# Binding a strand edge on a Chloroflexota transcriptional repressor

The site on this Chloroflexota transcriptional repressor poses a mixed chemical problem. An exposed strand edge offers backbone hydrogen bonds, while the surface around it mixes nonpolar and charged side chains. A binder has to displace water here without leaving buried polar groups unpaired.

Target sequence: MEQQPTTQLRMTGNRQVVLEVLRSTKSHPTAQDVFMSARDLQPQIGFATVYRTLDWLVQHGLAQEVYRDKDGAAHYDANVARHDHAICNRCGKILDVEAPLHALAYAIIERASGFRIDWHATEFSGLCAACADE

Starting minibinder, 76 residues: EVSFSDGRSLEFNGRTFSARVEEVEFRPDGRLRFKIKISRDGFSDDPEERELRSAMVQVFAAILAEIAARRLRRRQ

Every structure and binding outcome described here comes from computational prediction, not measurement.

At the start, binder strand 4 pairs with the target from Arg116 to Ser125. The following loop lies near target Leu127, and the binder helix covers target Leu101, Ile108 and Ile109. Mutations always refer to the binder, and residues numbered above 76 belong to the target. Each candidate is compared with the parent sequence, the best design so far, and its mutations carry forward only if it replaces that parent.

## Strand 4 and the adjoining loop

R31E with D41P is predicted to destabilize the complex greatly. In the parent sequence, Arg31 on strand 4 forms a salt bridge with target Asp118, and loop residue Asp41 hydrogen-bonds to the Leu127 backbone. Glutamate brings a like charge and proline restricts the loop, but the candidate has no reliable pose to show whether either matters.

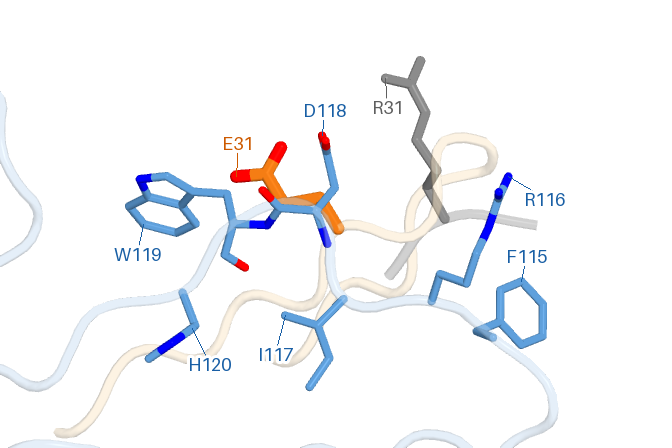
R31E, overlaid on the parent pose, beside target Phe115 through His120, with the old side chain gray, the new one orange and target residues blue. The close-ups each come from a single predicted structure, whose polar contacts are dashed; the text follows the consensus of the predictions, so the two can differ.

Combining F26E, R31Q and R33K gives a large predicted destabilization. The parent's Phe26, on strand 3, rests against target Phe115, and both arginines pair with Asp118. Putting a charge at an aromatic contact may be costly, though this candidate also cannot be placed with confidence.

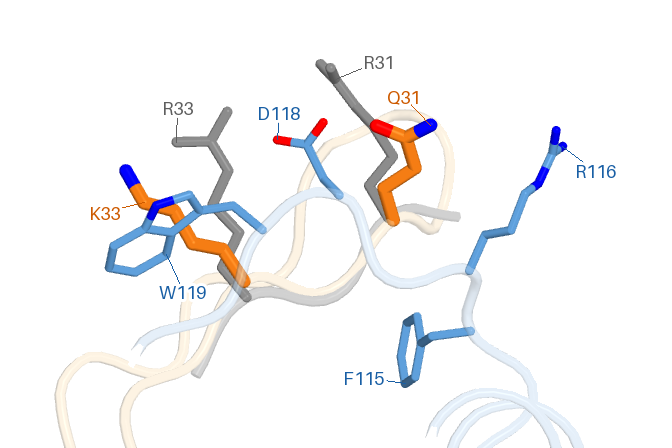
R31Q and R33K near target Arg116, Asp118 and Trp119.

R40V with Q58N is predicted to stabilize the complex, and this candidate becomes the parent sequence. Val40 keeps the backbone bond to target Ser125, and its branched side chain suits a strand. On the helix, Asn58 gives up glutamine's contacts with Pro100 through His102. The binder shifts, bringing its Asp45 to target Lys93 and Leu95 and its Pro47 to the Glu98 backbone. Neither mutation can be credited alone.

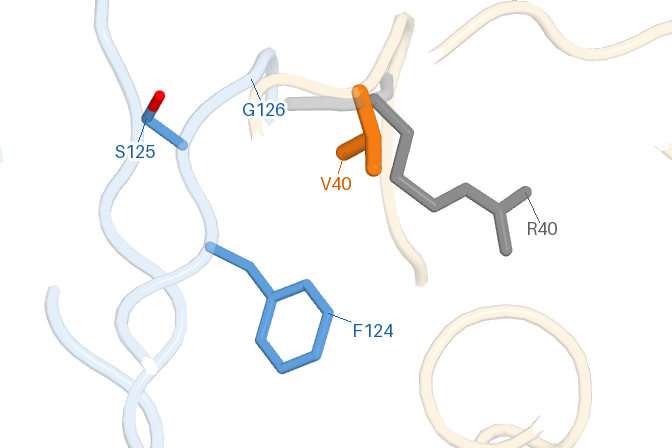
R40V beside target Phe124, Ser125 and Gly126.

With R27L and D45W, the complex is predicted to be strongly destabilized. Leu27 on strand 3 still touches target Asp118 but cannot form arginine's salt bridge, and Trp45 trades Lys93 and Leu95 for Ala86. Strand 4 also loses its backbone bond to Arg116 and packing against Ile117 and Thr122, suggesting that the pairing loosens.

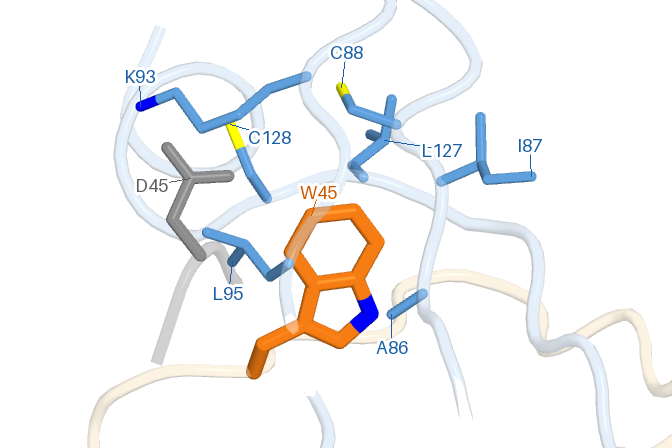
D45W, with the parent overlaid on the new pose, near target Ala86, Lys93 and Leu95.

## The helix face and neighboring strands

F34L, M56E and L64Y together are predicted to destabilize the complex severely. Leu34 keeps its backbone bonds but loses the ring's contacts with target Ile117 and His120. On the helix, Glu56 abandons a nonpolar patch that includes Leu101 and Phe124, and Tyr64 leaves Ile108 and Ile109. Reduced hydrophobic burial is the likely cost.

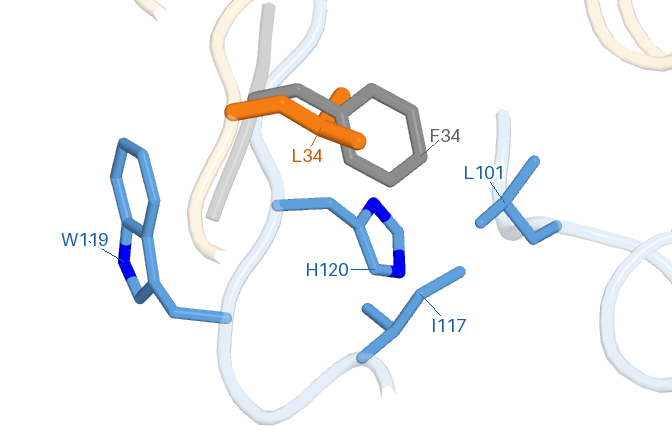
F34L among target Leu101, Ile117, Trp119 and His120.

The candidate carrying D41L, E48N and R53I is predicted to destabilize the complex. Asn48 removes a like charge near target Glu98, but Ile53 loses arginine's packing against Glu98 and Ala99, and Leu41 loses a faint loop contact. The lost packing may outweigh any relief of repulsion.

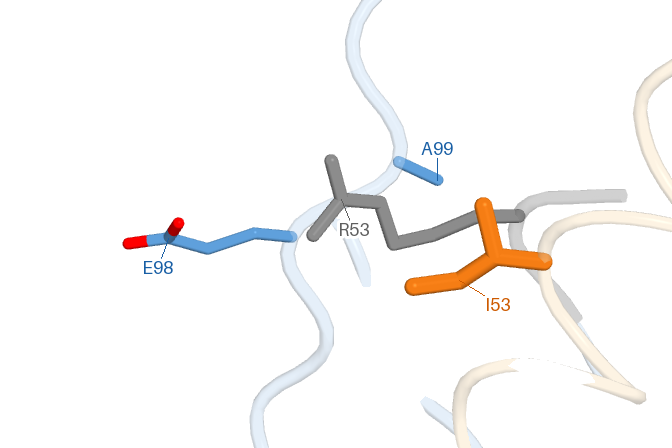
R53I near target Glu98 and Ala99.

F26L, K37S and G42S leave predicted stability about the same, so the parent sequence stays. Leu26 still meets target Phe115, suggesting that an aliphatic group can serve there. Ser42 only grazes the target, as glycine does. Ser37 loses the salt bridge to Glu123, but binder Lys35 takes it up, perhaps compensating.

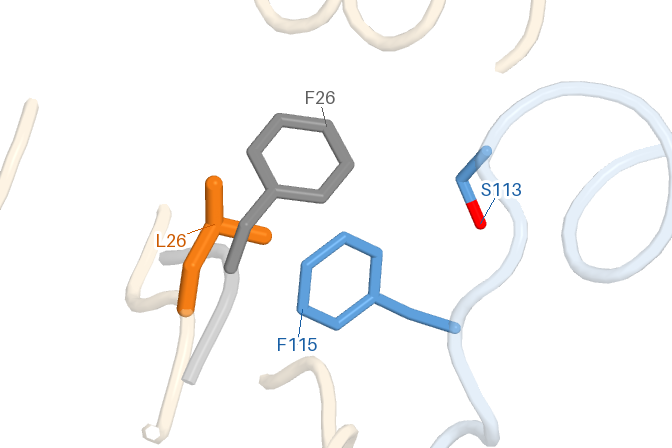
F26L beside target Ser113 and Phe115.

Destabilization is predicted for G30D with I36E. Both strand positions keep their backbone bonds, and Glu36 still lies against target Thr122, although the pose shifts. Partly burying a carboxylate in place of isoleucine may carry a penalty for shedding water.

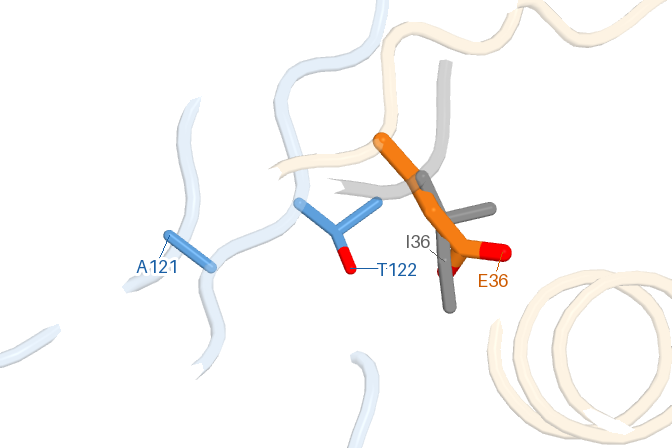
I36E, with the parent overlaid on the new pose, beside target Ala121 and Thr122.

I38Q with A55K is predicted to destabilize the complex. Gln38 retains its backbone bonds and its contact with target Phe124 but loses Thr122. Lys55 loses alanine's light touch on Phe124, and the binder moves. This patch probably prefers nonpolar partners.

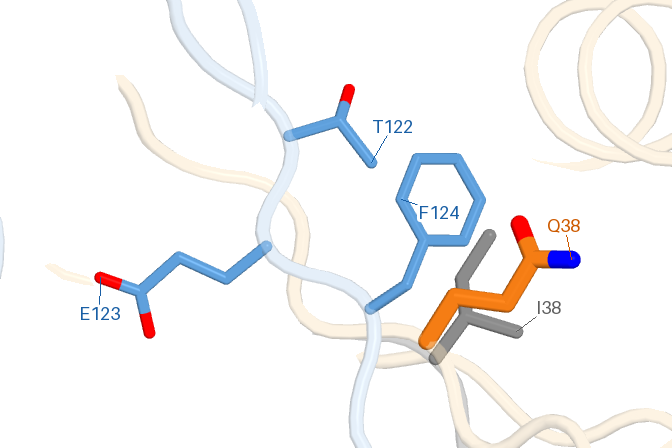
I38Q against target Thr122, Glu123 and Phe124.

The helix mutations E48D and L72R are predicted to destabilize the complex. Shortening Glu48 withdraws its charge from target Glu98, and position 72 has no persistent contact before or after. Elsewhere, binder Arg27 loses its salt bridge to Asp118, but the local contacts do not explain the result.

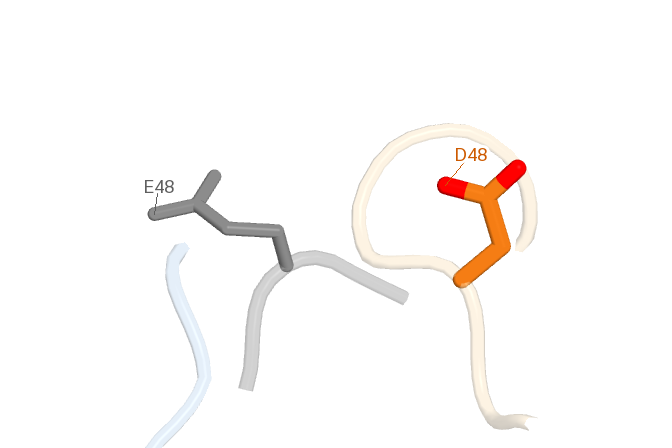
E48D, with the parent overlaid on the new pose and no target residue near enough to draw.

## Along the paired strand and at its ends

For L32N with I36V, the prediction is a large destabilization. The parent's Leu32 lies against target Phe115 and Ile117, and its Ile36 against Thr122. A polar amide and a shorter side chain would plausibly cover these surfaces poorly, though no dependable pose emerges.

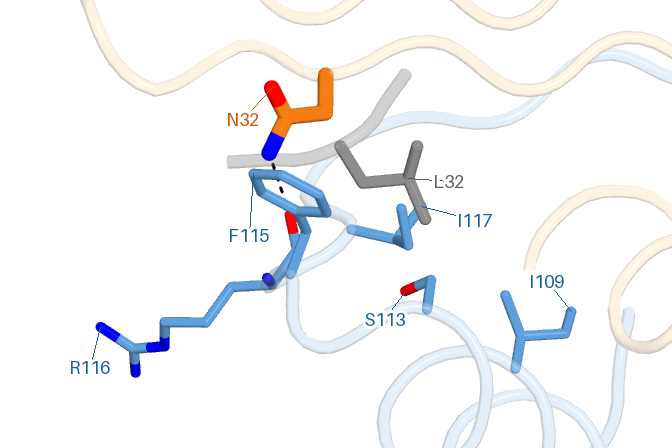
L32N near target Ile109, Phe115 and Ile117.

L32Q with D45E is predicted to destabilize the complex greatly. Glu45 preserves the charge that pairs with target Lys93 in the parent, whereas Gln32 puts an amide at a hydrophobic contact. Position 32 is therefore the likelier cause, but the binder's placement is uncertain.

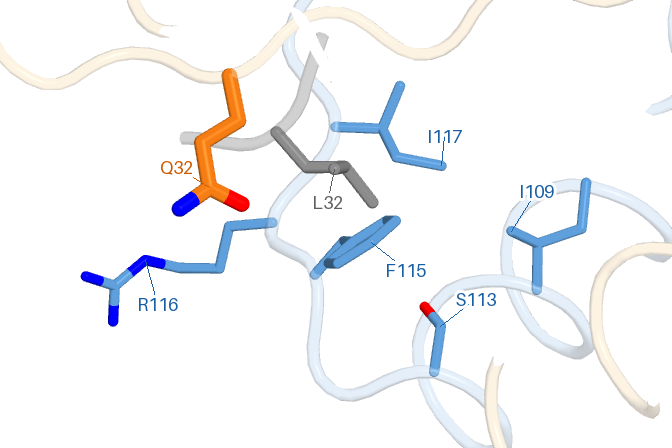
L32Q near target Ile109, Phe115 and Ile117.

Together, F43V, P47Y and L64W are predicted to destabilize the complex. Phe43 fills a pocket that includes target Ala86, Cys88, Leu95 and Gly126 through Cys128, while valine reaches only Gly126. Tyr47 loses the backbone bond to Glu98, and Trp64 keeps Ile109 while exchanging Ile108 for Ala112. The underfilled pocket is a plausible contributor.

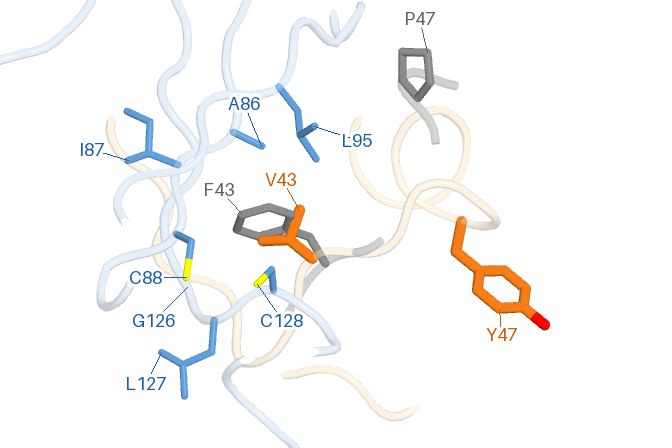
F43V and P47Y with target Ala86, Cys88, Leu95 and Gly126 through Cys128.

Predicted stability is essentially unchanged by D41E with R71V, and neither is kept. Glu41 gains a backbone bond to target Leu127, while Val71, late in the helix, loses arginine's contacts with Ser113 and Phe115. The two effects may offset each other.

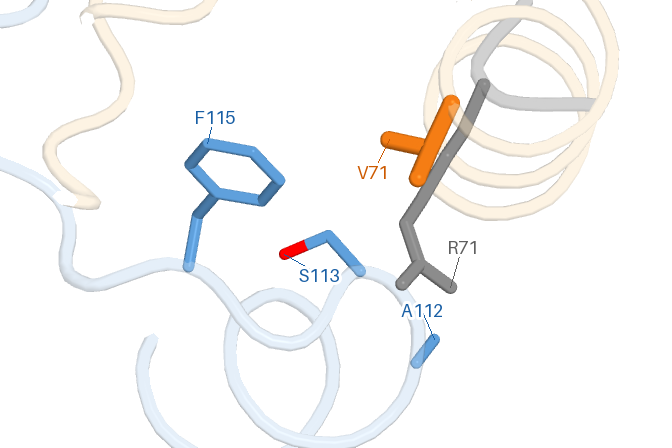
R71V near target Ala112, Ser113 and Phe115.

R31L with L32S is predicted to destabilize the complex sharply. Leu31 touches target Arg116 and Asp118 without a salt bridge. Ser32 keeps the backbone pairing and adds a hydrogen bond to Arg116, but it no longer reaches Ile117, and the pose shifts. As with the amides at position 32, lost nonpolar bulk is a likely cause.

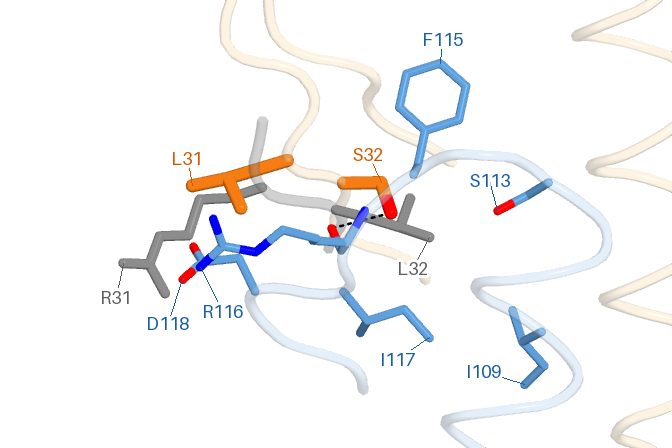
L32S and R31L beside target Phe115 through Asp118.

D6G, R31T and A68L are predicted to stabilize the complex greatly, and all three enter the parent sequence. Thr31 stays against target Asp118, giving up the salt bridge but also removing a positive charge near Arg116. Leu68 on the helix brushes Ile109 and Ser113, while loop position 6 makes no lasting contact either way. Binder Arg50 now engages Glu98 and Pro100, as Asp45 and Pro47 lose their contacts. Reduced repulsion and a better seated helix may both help, but no single mutation is isolated.

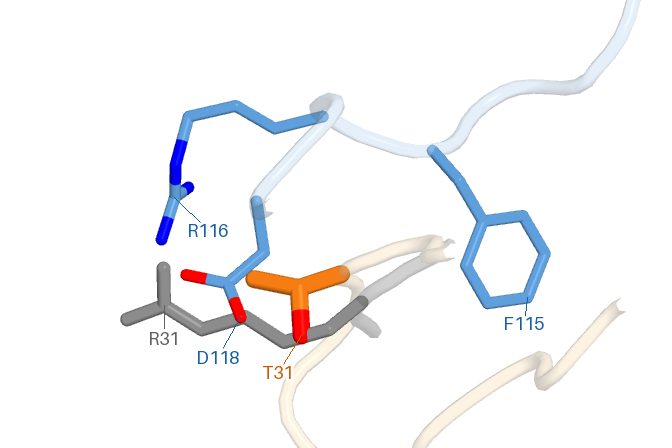
R31T beside target Phe115, Arg116 and Asp118.

A large destabilization is predicted for F34T, I36T and I38V. All three keep their backbone bonds, but Thr34 loses target Ile117, and both Thr36 and Val38 lose Thr122. Strand pairing apparently needs the support of larger nonpolar side chains.

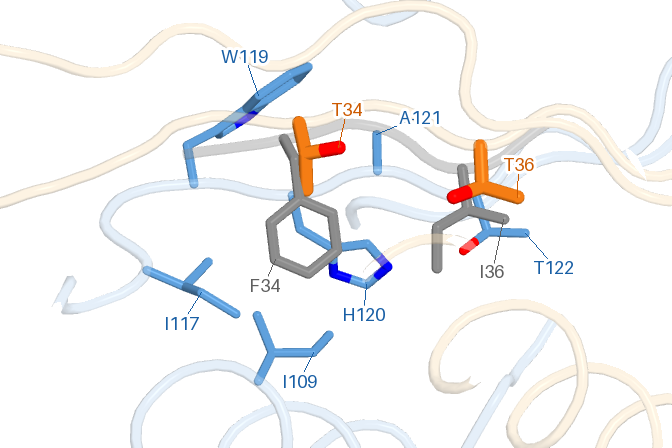
F34T and I36T near target Ile117, His120 and Thr122.

## The whole interface

The best design carries D6G, R31T, R40V, Q58N and A68L. Its modelled interface is confident, and its complex is predicted to be far more stable than the starting one.

Final sequence: EVSFSGGRSLEFNGRTFSARVEEVEFRPDGTLRFKIKISVDGFSDDPEERELRSAMVNVFAAILAEILARRLRRRQ

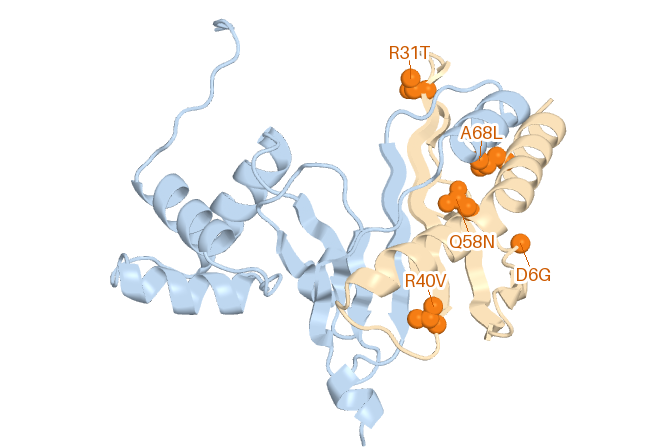
The final complex, with the target pale blue, the binder pale orange and side chains that differ from the start as orange spheres.

The predictions favor a binder strand that pairs with target Arg116 through Ser125 and carries substantial hydrophobic side chains: Leu32 against Phe115 and Ile117, Phe34 against Ile117 and His120, and Ile36 and Ile38 around Thr122. A large aromatic at binder position 43 fills the pocket beside target Leu127. Position 26 appears to accept phenylalanine or leucine, and positions 31 and 40 accommodate uncharged, branched residues.

Along the helix, the favored design uses nonpolar Val57, Leu64 and Ala65 to cover target Leu101, Ile108 and Ile109. Polar Arg50, Ser54 and Asn58 meet the loop from Glu98 to His102, with Asn58 making the contacts that glutamine makes at the start. Basic residues complement target Asp118 and Glu123, although individual salt bridges seem replaceable.

Because every candidate combines mutations, these preferences are inferences. The predictions argue most consistently against polar or smaller side chains at binder positions 32, 34, 36 and 38, even when their backbone hydrogen bonds survive.